# Mutating a helical minibinder against ParA

The starting design is a 70-residue minibinder that lays two helices against a helical stretch and adjoining loop of its target, the chromosome partitioning protein ParA from Gammaproteobacteria. The target sequence may be just one domain of that protein.

Target sequence: MPEQQLRAQLEALQQTLDDPEFDLSAEERRSLEELANNLEARLLVSEANEESVADPSLADGINLLVEDFAERYPTLSATLRNVVQTLSNMGI

Starting design: SIIEVMIAILKQRRRRINEQIASTLKQIRELAARGGGGEEARRVLVRILAELLNELDATMREIQRLEAQQ

Predicted complex (target, then binder):
């Protein structure tokens, strides 16, 4: 269940990156692209039962993005907050 | 300062690891698009992702440790 939740959240993030209604700076786009790649990699590793290390710095970085987008894009900010909770539920 | 130089080097490593993750994901997607065969290649690529994530996590931890010293 948490992996399915994370996959849905990843898909929403990827749709945001492709959505021209989001006016993202180059740095913001790179940060979100790197996050999306990180989440996809973790899903693939988890599904294959490979070892992965919990990383509290990932949650900290995502929480900064939550605050960065809270006023401009509250739906994106909420998705990112849900990503942090889902990662915690997965033991990441 | 020496700590600032070390942080800069680690941030360059983080960028390279993120680029390797992106490249590895692209290869996995290309295998899926070919449709059939390539299961062992996919398994190898997923193992590479696991190692890259471990290296990324360690690099980010070290950056955080050094930044806390400033």
């Amino acid at each position: 269940m948490p992996e399915q939740q994370l996959r849905a959240q990843l898909e929403a993030l990827q749709q945001t990156l492709d959505d021209p209604e989001f006016d993202l700076s180059a740095e913001e786009r790179r940060s979100l692209e790197e996050l999306a790649n990180n989440l996809e990699a973790r899903l693939l590793v988890s599904e294959a039962n490979e070892e992965s290390v919990a990383d509290p710095s990932l949650a900290d970085g995502i929480n900064l993005l939550v605050e960065d987008f809270a006023e401009r894009y509250p739906t994106l900010s909420a998705t990112l907050r849900n990503v942090v909770q889902t990662l915690s539920n997965m033991g990441i | 300062s020496i700590i600032e130089v070390m942080i800069a080097i680690l941030k360059q490593r983080r960028r390279r690891i993120n680029e390797q993750i992106a490249s590895t994901l692209k290869q996995i997607r290309e295998l899926a698009a070919r449709g059939g065969g390539g299961e062992e290649a996919r398994r190898v690529l997923v193992r590479i992702l696991a190692e890259l994530l471990n290296e990324l996590d360690a690099t980010m931890r070290e950056i955080q440790r050094l930044e806390a010293q400033q």

On the binder's first helix, Asn18 rests on target Glu34, Ile21 on Asn37, Leu25 on Asn37, Glu40 and Ala41, and Ile28 on Leu44. Binder Arg29 forms a salt bridge with target Glu40, while binder Arg15 lies near the like charge of target Arg30.

On the second helix, Val46, Leu49, Ala50 and Leu53 cover a patch formed by target Ala41, Arg42, Leu44 and Val45. Binder Arg47 pairs with target Glu50, and binder Asp57 pairs with target Arg42 while pressing against the negative Asp55.

All structures here, and all gains, losses and neutral effects, are computed rather than measured.

## Trial 1: R42Q

If R42Q is introduced, predicted binding stays about the same. Binder Arg42, on the second helix, only grazes target Leu44, and glutamine makes no lasting contact, so there seems little to lose. The starting design remains the working design.

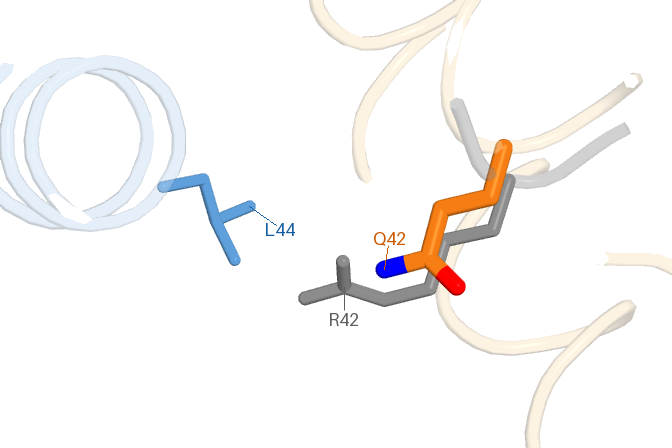
R42Q near target Leu44, with the old side chain in gray, the new one in orange and the target in blue. The close-ups each come from a single predicted structure, whose polar contacts are dashed; the text follows the consensus of the predictions, so the two can differ.

## Trial 2: R29A, L49F and D57Y

This triple mutant looks like a large step backward in the prediction and is dropped. It cannot be placed reliably on the target, so its contacts are unknown. The mutations remove the partners of target Glu40 and Arg42 and enlarge the side chain facing Ala41 and Leu44. Lost salt bridges or crowding could be responsible.

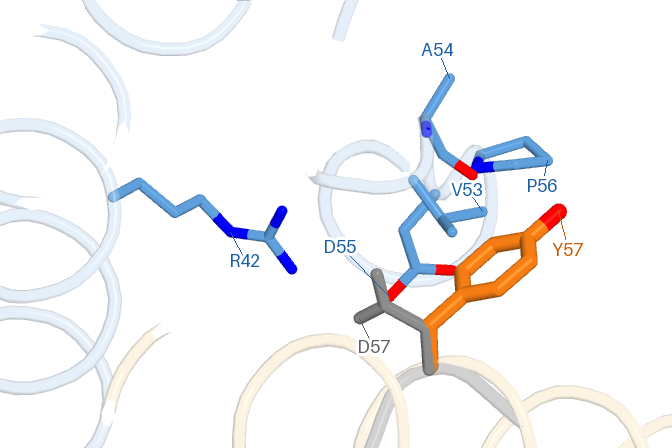
D57Y overlaid on the earlier design's pose, with target Arg42 and Val53 through Pro56.

## Trial 3: N54H

The N54H variant is predicted to bind about as well as the working design and is not kept. Asparagine brushes target loop residues Ser52 and Val53, and histidine touches Glu51 just as lightly. Binder Gln64 gains a hydrogen bond to the backbone of target Ser57, without evident benefit.

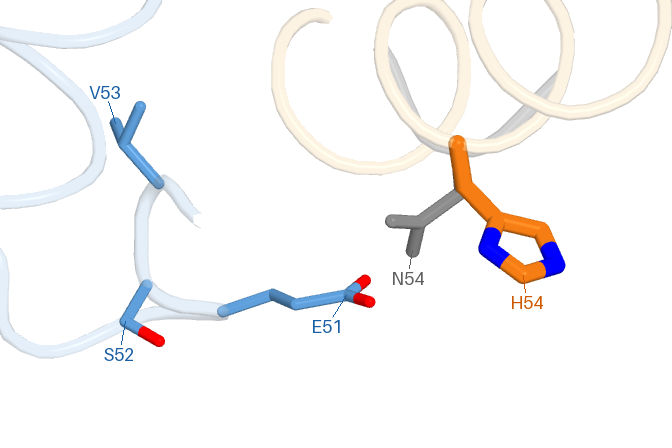
N54H beside target Glu51, Ser52 and Val53.

## Trial 4: N54Q and D57L

Together, N54Q and D57L seem to hurt predicted binding badly and are discarded. No dependable pose emerges. Position 54 had only glancing contacts, which makes position 57 the likelier cause: leucine cannot replace the salt bridge to target Arg42 and would put a greasy group beside Asp55. The two effects are not separated, however.

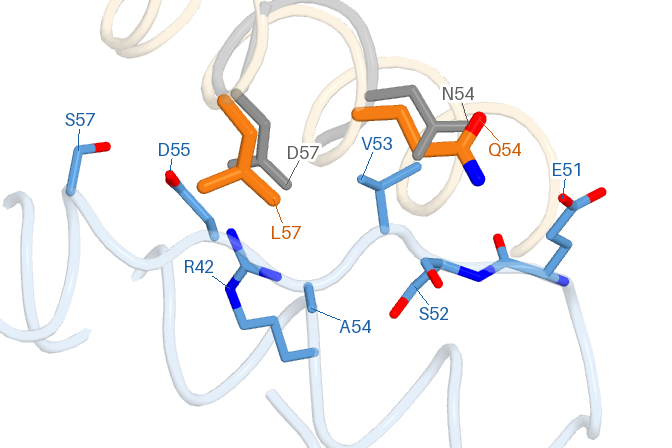
D57L and N54Q overlaid on the earlier design's pose, near target Arg42 and the Glu51 to Asp55 loop.

## Trial 5: L53N and M60R

L53N with M60R stabilizes the modelled complex, and both enter the working design. Binder Met60 hardly reached target Ser57, whereas Arg60 lies against Ser57 and Leu58 and hydrogen bonds to Asn38. Its long stem and polar tip plausibly outweigh the nearby positive charge of target Arg42.

Binder Asn53 gives up leucine's packing on target Ala41 and Arg42, keeping only light contact. The pose shifts, binder Leu25 loses its packing on Ala41, and binder Asn18 gains its own hydrogen bond to target Asn38.

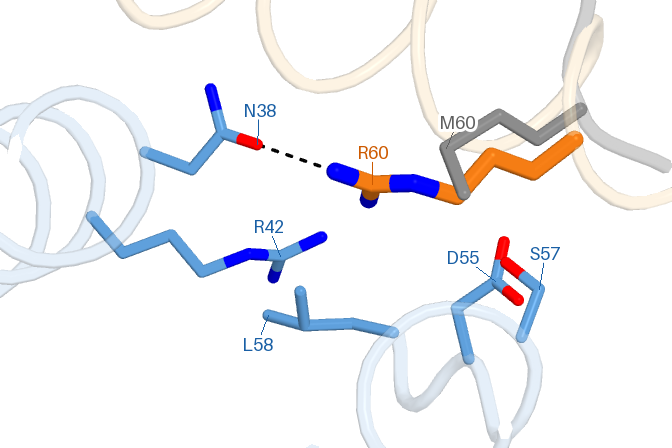
M60R among target Asn38, Arg42, Asp55, Ser57 and Leu58.

## Trial 6: R60K

For R60K, the predicted outcome is a loss of affinity, so Arg60 stays. Lysine keeps the charge but only skims target Asn38 and Ser57. Binder Asn18 loses its bond to Asn38, and binder Arg61 loses a salt bridge with target Asp55. Charge alone appears insufficient without arginine's broad hydrogen-bonding tip.

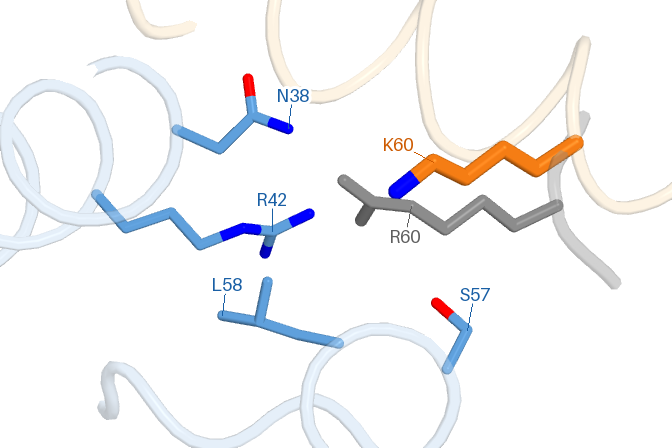
R60K with target Asn38, Arg42, Ser57 and Leu58.

## Trial 7: I48R

If I48R is introduced, predicted binding improves, and the mutation is carried forward. Neither isoleucine nor arginine at this second-helix position keeps a contact with the target, so the contacts do not explain the gain.

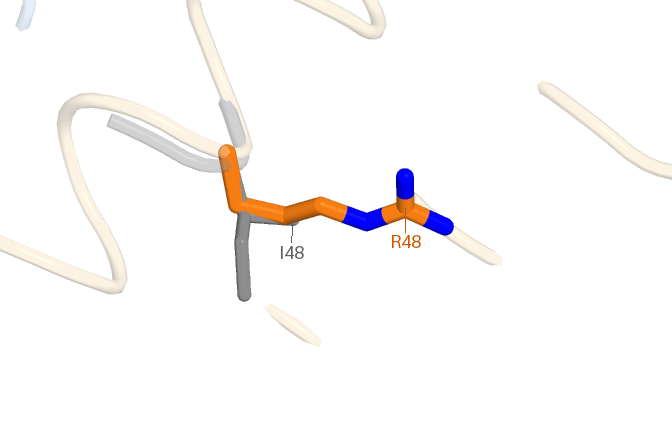
I48R, with no target residue near enough to draw.

## Trial 8: R48I, N53L and R60A

This mutant looks like a step backward in predicted binding and is set aside. Binder Leu53 again packs against target Ala41 and Arg42, and binder Leu25 regains Ala41. Ala60, however, scarcely reaches target Ser57 and cannot bond to Asn38, while binder Asn18 moves its hydrogen bond to target Glu34. The restored packing apparently cannot offset removing both arginines, though position 48 still makes no steady contact.

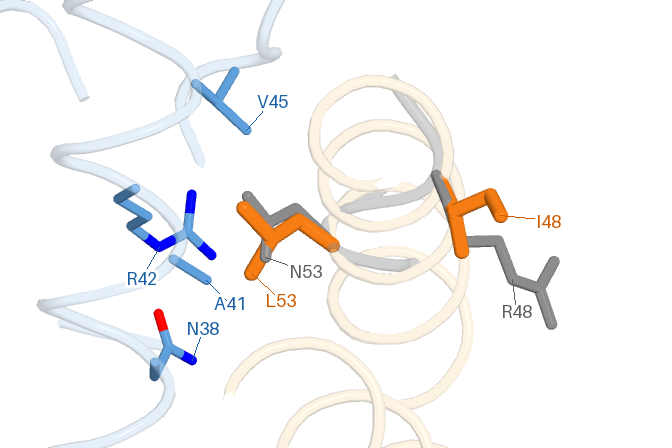
N53L and R48I, shown with target Asn38, Ala41, Arg42 and Val45.

## Trial 9: R60Y

The R60Y variant is predicted to be a worse binder than the working design, which stands. Tyrosine still leans on target Ser57 but loses Leu58 and the hydrogen bond to Asn38. Binder Asn18 also lets go of Asn38, and binder Asp57 stops packing against target Asp55. A ring seems a poor substitute for arginine's flexible reach.

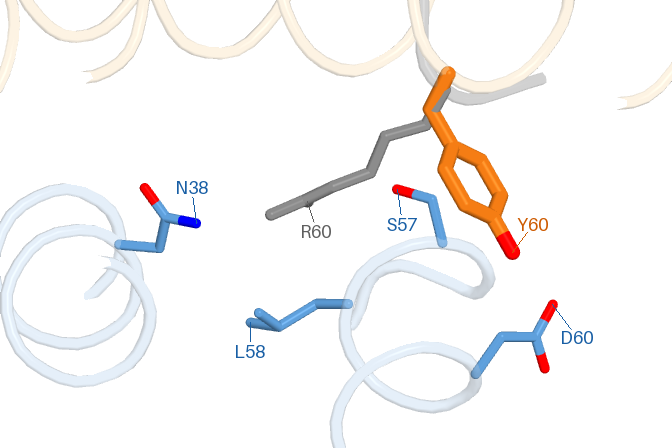
R60Y near target Asn38, Ser57, Leu58 and Asp60.

## Trial 10: V46K, A50H and L56T

These three mutations seem to hurt predicted binding and are not adopted. Binder His50 keeps alanine's contact with target Val45 and adds hydrogen bonds to Glu50 and the Glu51 backbone, while binder Leu25 and Asn53 gain contacts with target Ala41. Binder Thr56, like leucine, only brushes target Asn38. Lys46, though, loses valine's packing on target Val45. Putting a charge on that nonpolar patch may cost more than the new contacts return.

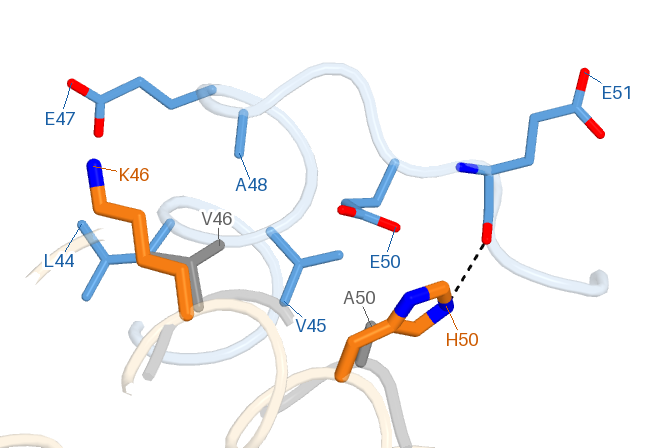
A50H and V46K facing target Leu44, Val45, Ala48, Glu50 and Glu51.

## Trial 11: R29D and R60Y

R29D with R60Y strongly destabilizes the modelled complex and is rejected. Binder Asp29 faces target Glu40 with a like charge where there was a salt bridge, Tyr60 hardly meets target Ser57, and the pose shifts. The loss exceeds that of R60Y alone, suggesting that the charge reversal adds its own penalty.

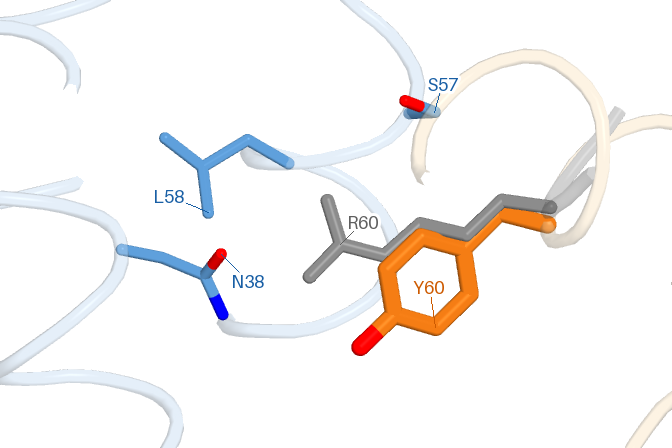
R60Y beside target Asn38, Ser57 and Leu58.

## Trial 12: R60M

For R60M, the prediction is lower affinity, and the working design is unchanged. Methionine rests on target Ser57 but gives up Leu58 and the bond to Asn38, and binder Asn18 switches its hydrogen bond from Asn38 to target Glu34. Because binder Asn53 remains, this reversal shows that arginine contributes in its own right to the pair from trial 5.

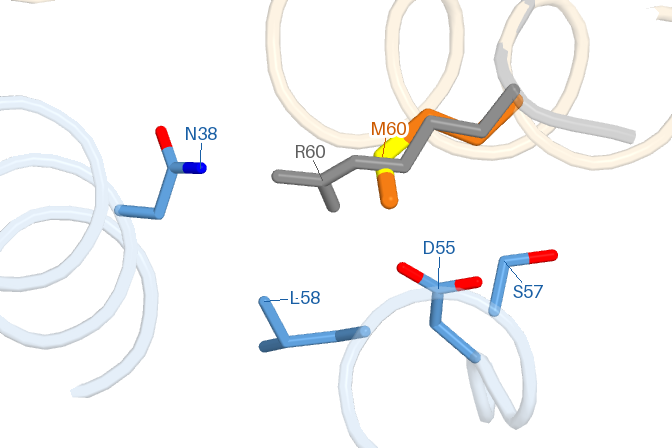
R60M with target Asn38, Asp55, Ser57 and Leu58.

## Trial 13: I21N, A22I and N53D

If these mutations are introduced, predicted binding is severely impaired, so none is kept. Binder Asn21 loses isoleucine's packing on target Asn37. Ile22 still only grazes Asn37, and Asp53 remains loosely beside target Ala41, Arg42 and Val45. Binder Asn18 and Arg60 both lose their bonds to target Asn38. Weaker support from the first helix may unsettle that network, but no mutation is isolated.

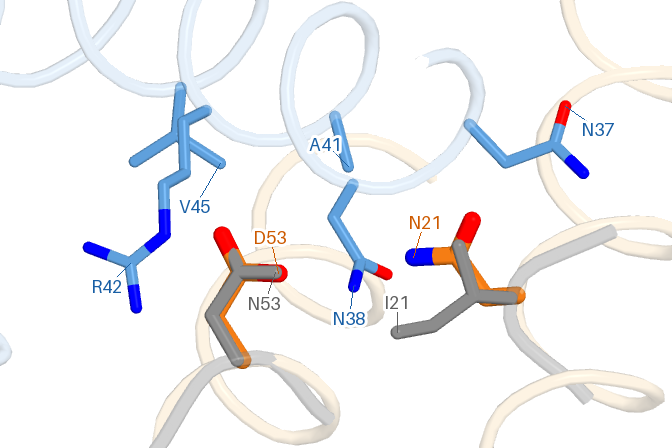
I21N and N53D near target Asn37, Asn38, Ala41, Arg42 and Val45.

## Trial 14: V44Q, N54H and D57T

This mutant looks like an improvement in predicted binding and becomes the working design. Binder Thr57 trades aspartate's salt bridge for hydrogen bonds to both target Arg42 and Asp55. A neutral hydroxyl can serve both charges, probably relieving repulsion from Asp55. Binder Gln64 gains a hydrogen bond to target Asp60, and in this design binder Arg60 forms a salt bridge with Asp55.

Binder Gln44, like valine, has no steady contact, and His54 just brushes target Val53. D57T is therefore the most plausible contributor, although it is not tested alone.

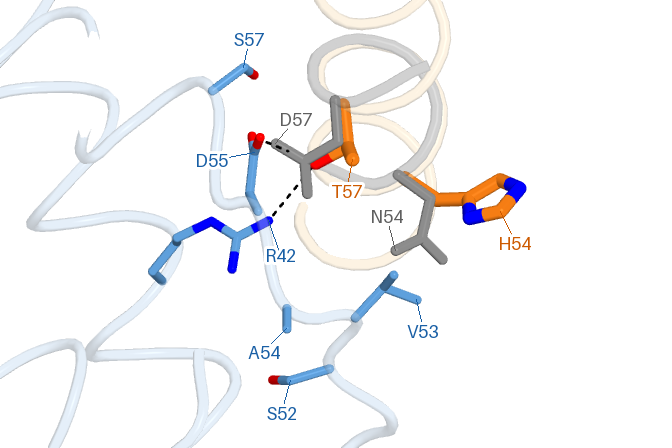
D57T and N54H with target Arg42, Ser52 through Asp55, and Ser57.

## Trial 15: N18R, L25V and R60V

This variant is expected to bind less well than the working design and is dropped. Binder Arg18 forms a salt bridge with target Glu34 in place of asparagine's bond to Asn38. Val25 keeps target Glu40 and exchanges Asn37 for Ala41. Val60 retains only a faint touch on target Ser57, and binder Gln64 loses its bond to target Asp60. Giving up Arg60 could be enough to explain the decline.

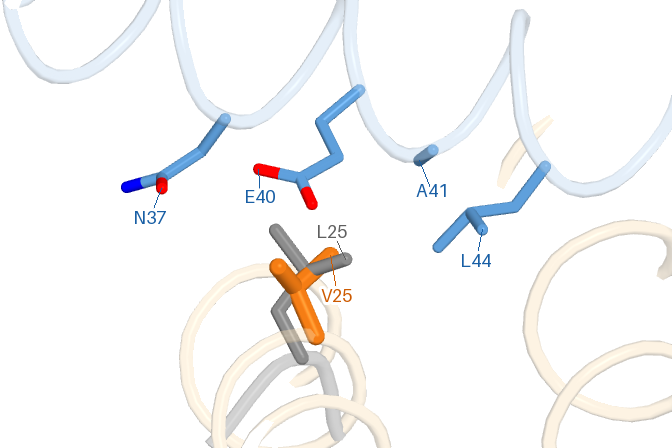
L25V among target Asn37, Glu40, Ala41 and Leu44.

## Trial 16: I21Y

I21Y seems to hurt predicted binding greatly, so Ile21 stays. Tyrosine packs against target Ala41 instead of Asn37, while the binder's second helix gains packing on target Arg42 and Val53. The ring may be too bulky for the place isoleucine fills, but the contacts do not fully explain so large a loss.

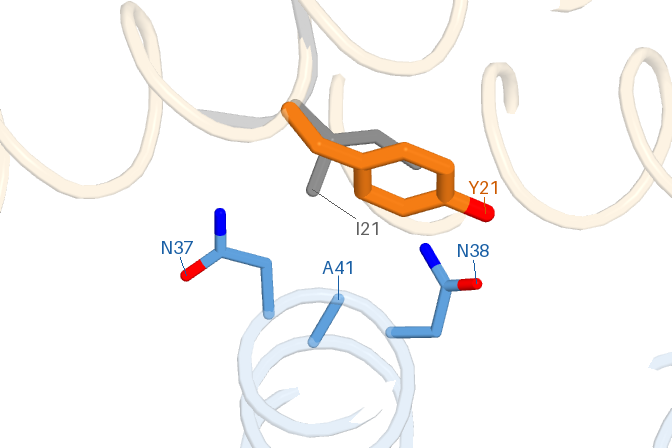
I21Y beside target Asn37, Asn38 and Ala41.

## Trial 17: R47N and R60G

R47N with R60G sharply destabilizes the modelled complex and is discarded. Neither new residue holds on to the target. Position 47 loses its salt bridge with target Glu50, position 60 loses Asn38, Asp55, Ser57 and Leu58, and binder Asn18 no longer bonds to Asn38. Glycine may also weaken the helix.

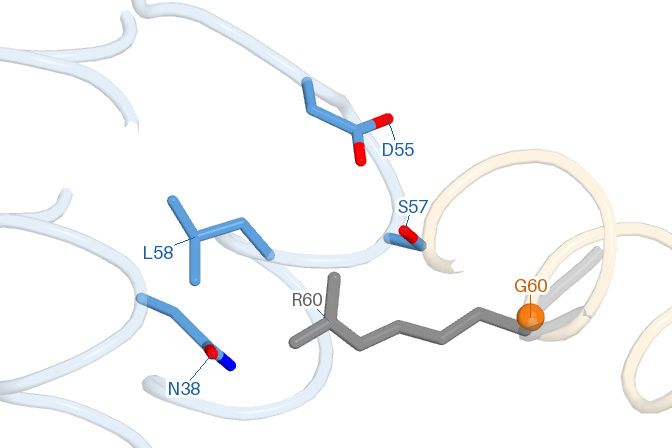
R60G near target Asn38, Asp55, Ser57 and Leu58.

## Trial 18: R60M

For R60M on the current working design, the predicted outcome is a large loss of affinity, and arginine is retained. Methionine again keeps only target Ser57. Binder Asn18 and Gln64 lose their hydrogen bonds and Arg47 its packing on target Glu50, although binder His54 gains a bond to target Glu51. The penalty is greater than in trial 12, perhaps because Arg60 now also pairs with target Asp55.

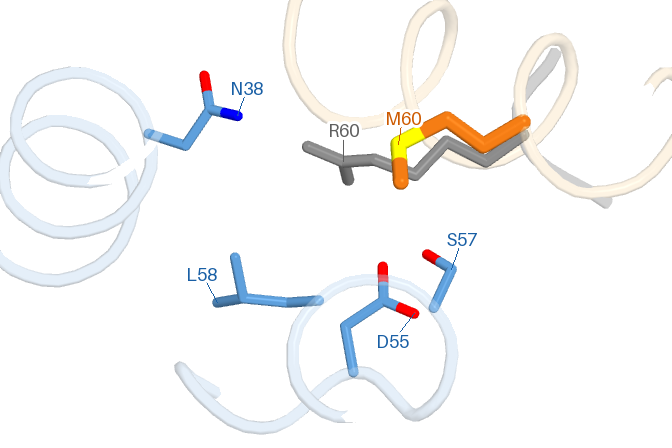
R60M facing target Asn38, Asp55, Ser57 and Leu58.

## The design with V44Q, I48R, L53N, N54H, D57T and M60R

The best design overall comes from trial 14. It is predicted to bind far better than the start, and its interface is modelled with confidence.

Final design: SIIEVMIAILKQRRRRINEQIASTLKQIRELAARGGGGEEARRQLVRRLAELNHELTATRREIQRLEAQQ

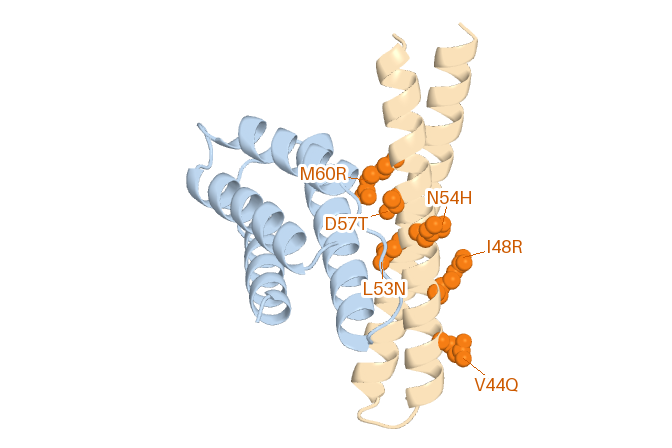
The whole final complex, with the target in pale blue, the binder in pale orange and side chains that differ from the start as orange spheres.

## What the target wants from a binder

The predictions most clearly favor arginine at binder position 60, where it bonds to target Asn38, pairs with Asp55 and lies along Ser57 and Leu58. Lysine, tyrosine and methionine each fall short, and each also costs binder Asn18 its bond to Asn38. Nearby, binder Arg61 bonds to the backbone of target Ala54, and Gln64 to target Asp60. Binder position 57 appears to suit a small polar side chain such as threonine; combinations placing leucine or tyrosine there fare very poorly.

Along the target helix, the favored design keeps aliphatic side chains: Ile21 and Leu25 around target Asn37, and Val46, Leu49 and Ala50 over target Ala41, Leu44 and Val45. Binder Arg29 and Arg47 supply positive partners for target Glu40 and Glu50. Apart from Ile21, support for these comes only from contacts and combined mutations. Binder Arg48 is also favored, for no visible interface reason.

The predictions argue against tyrosine at binder position 21 and, less directly, against a negative charge at 29, lysine at 46 or removing the flanking salt bridges. Extra contacts elsewhere do not compensate in the variants that disturb these core positions.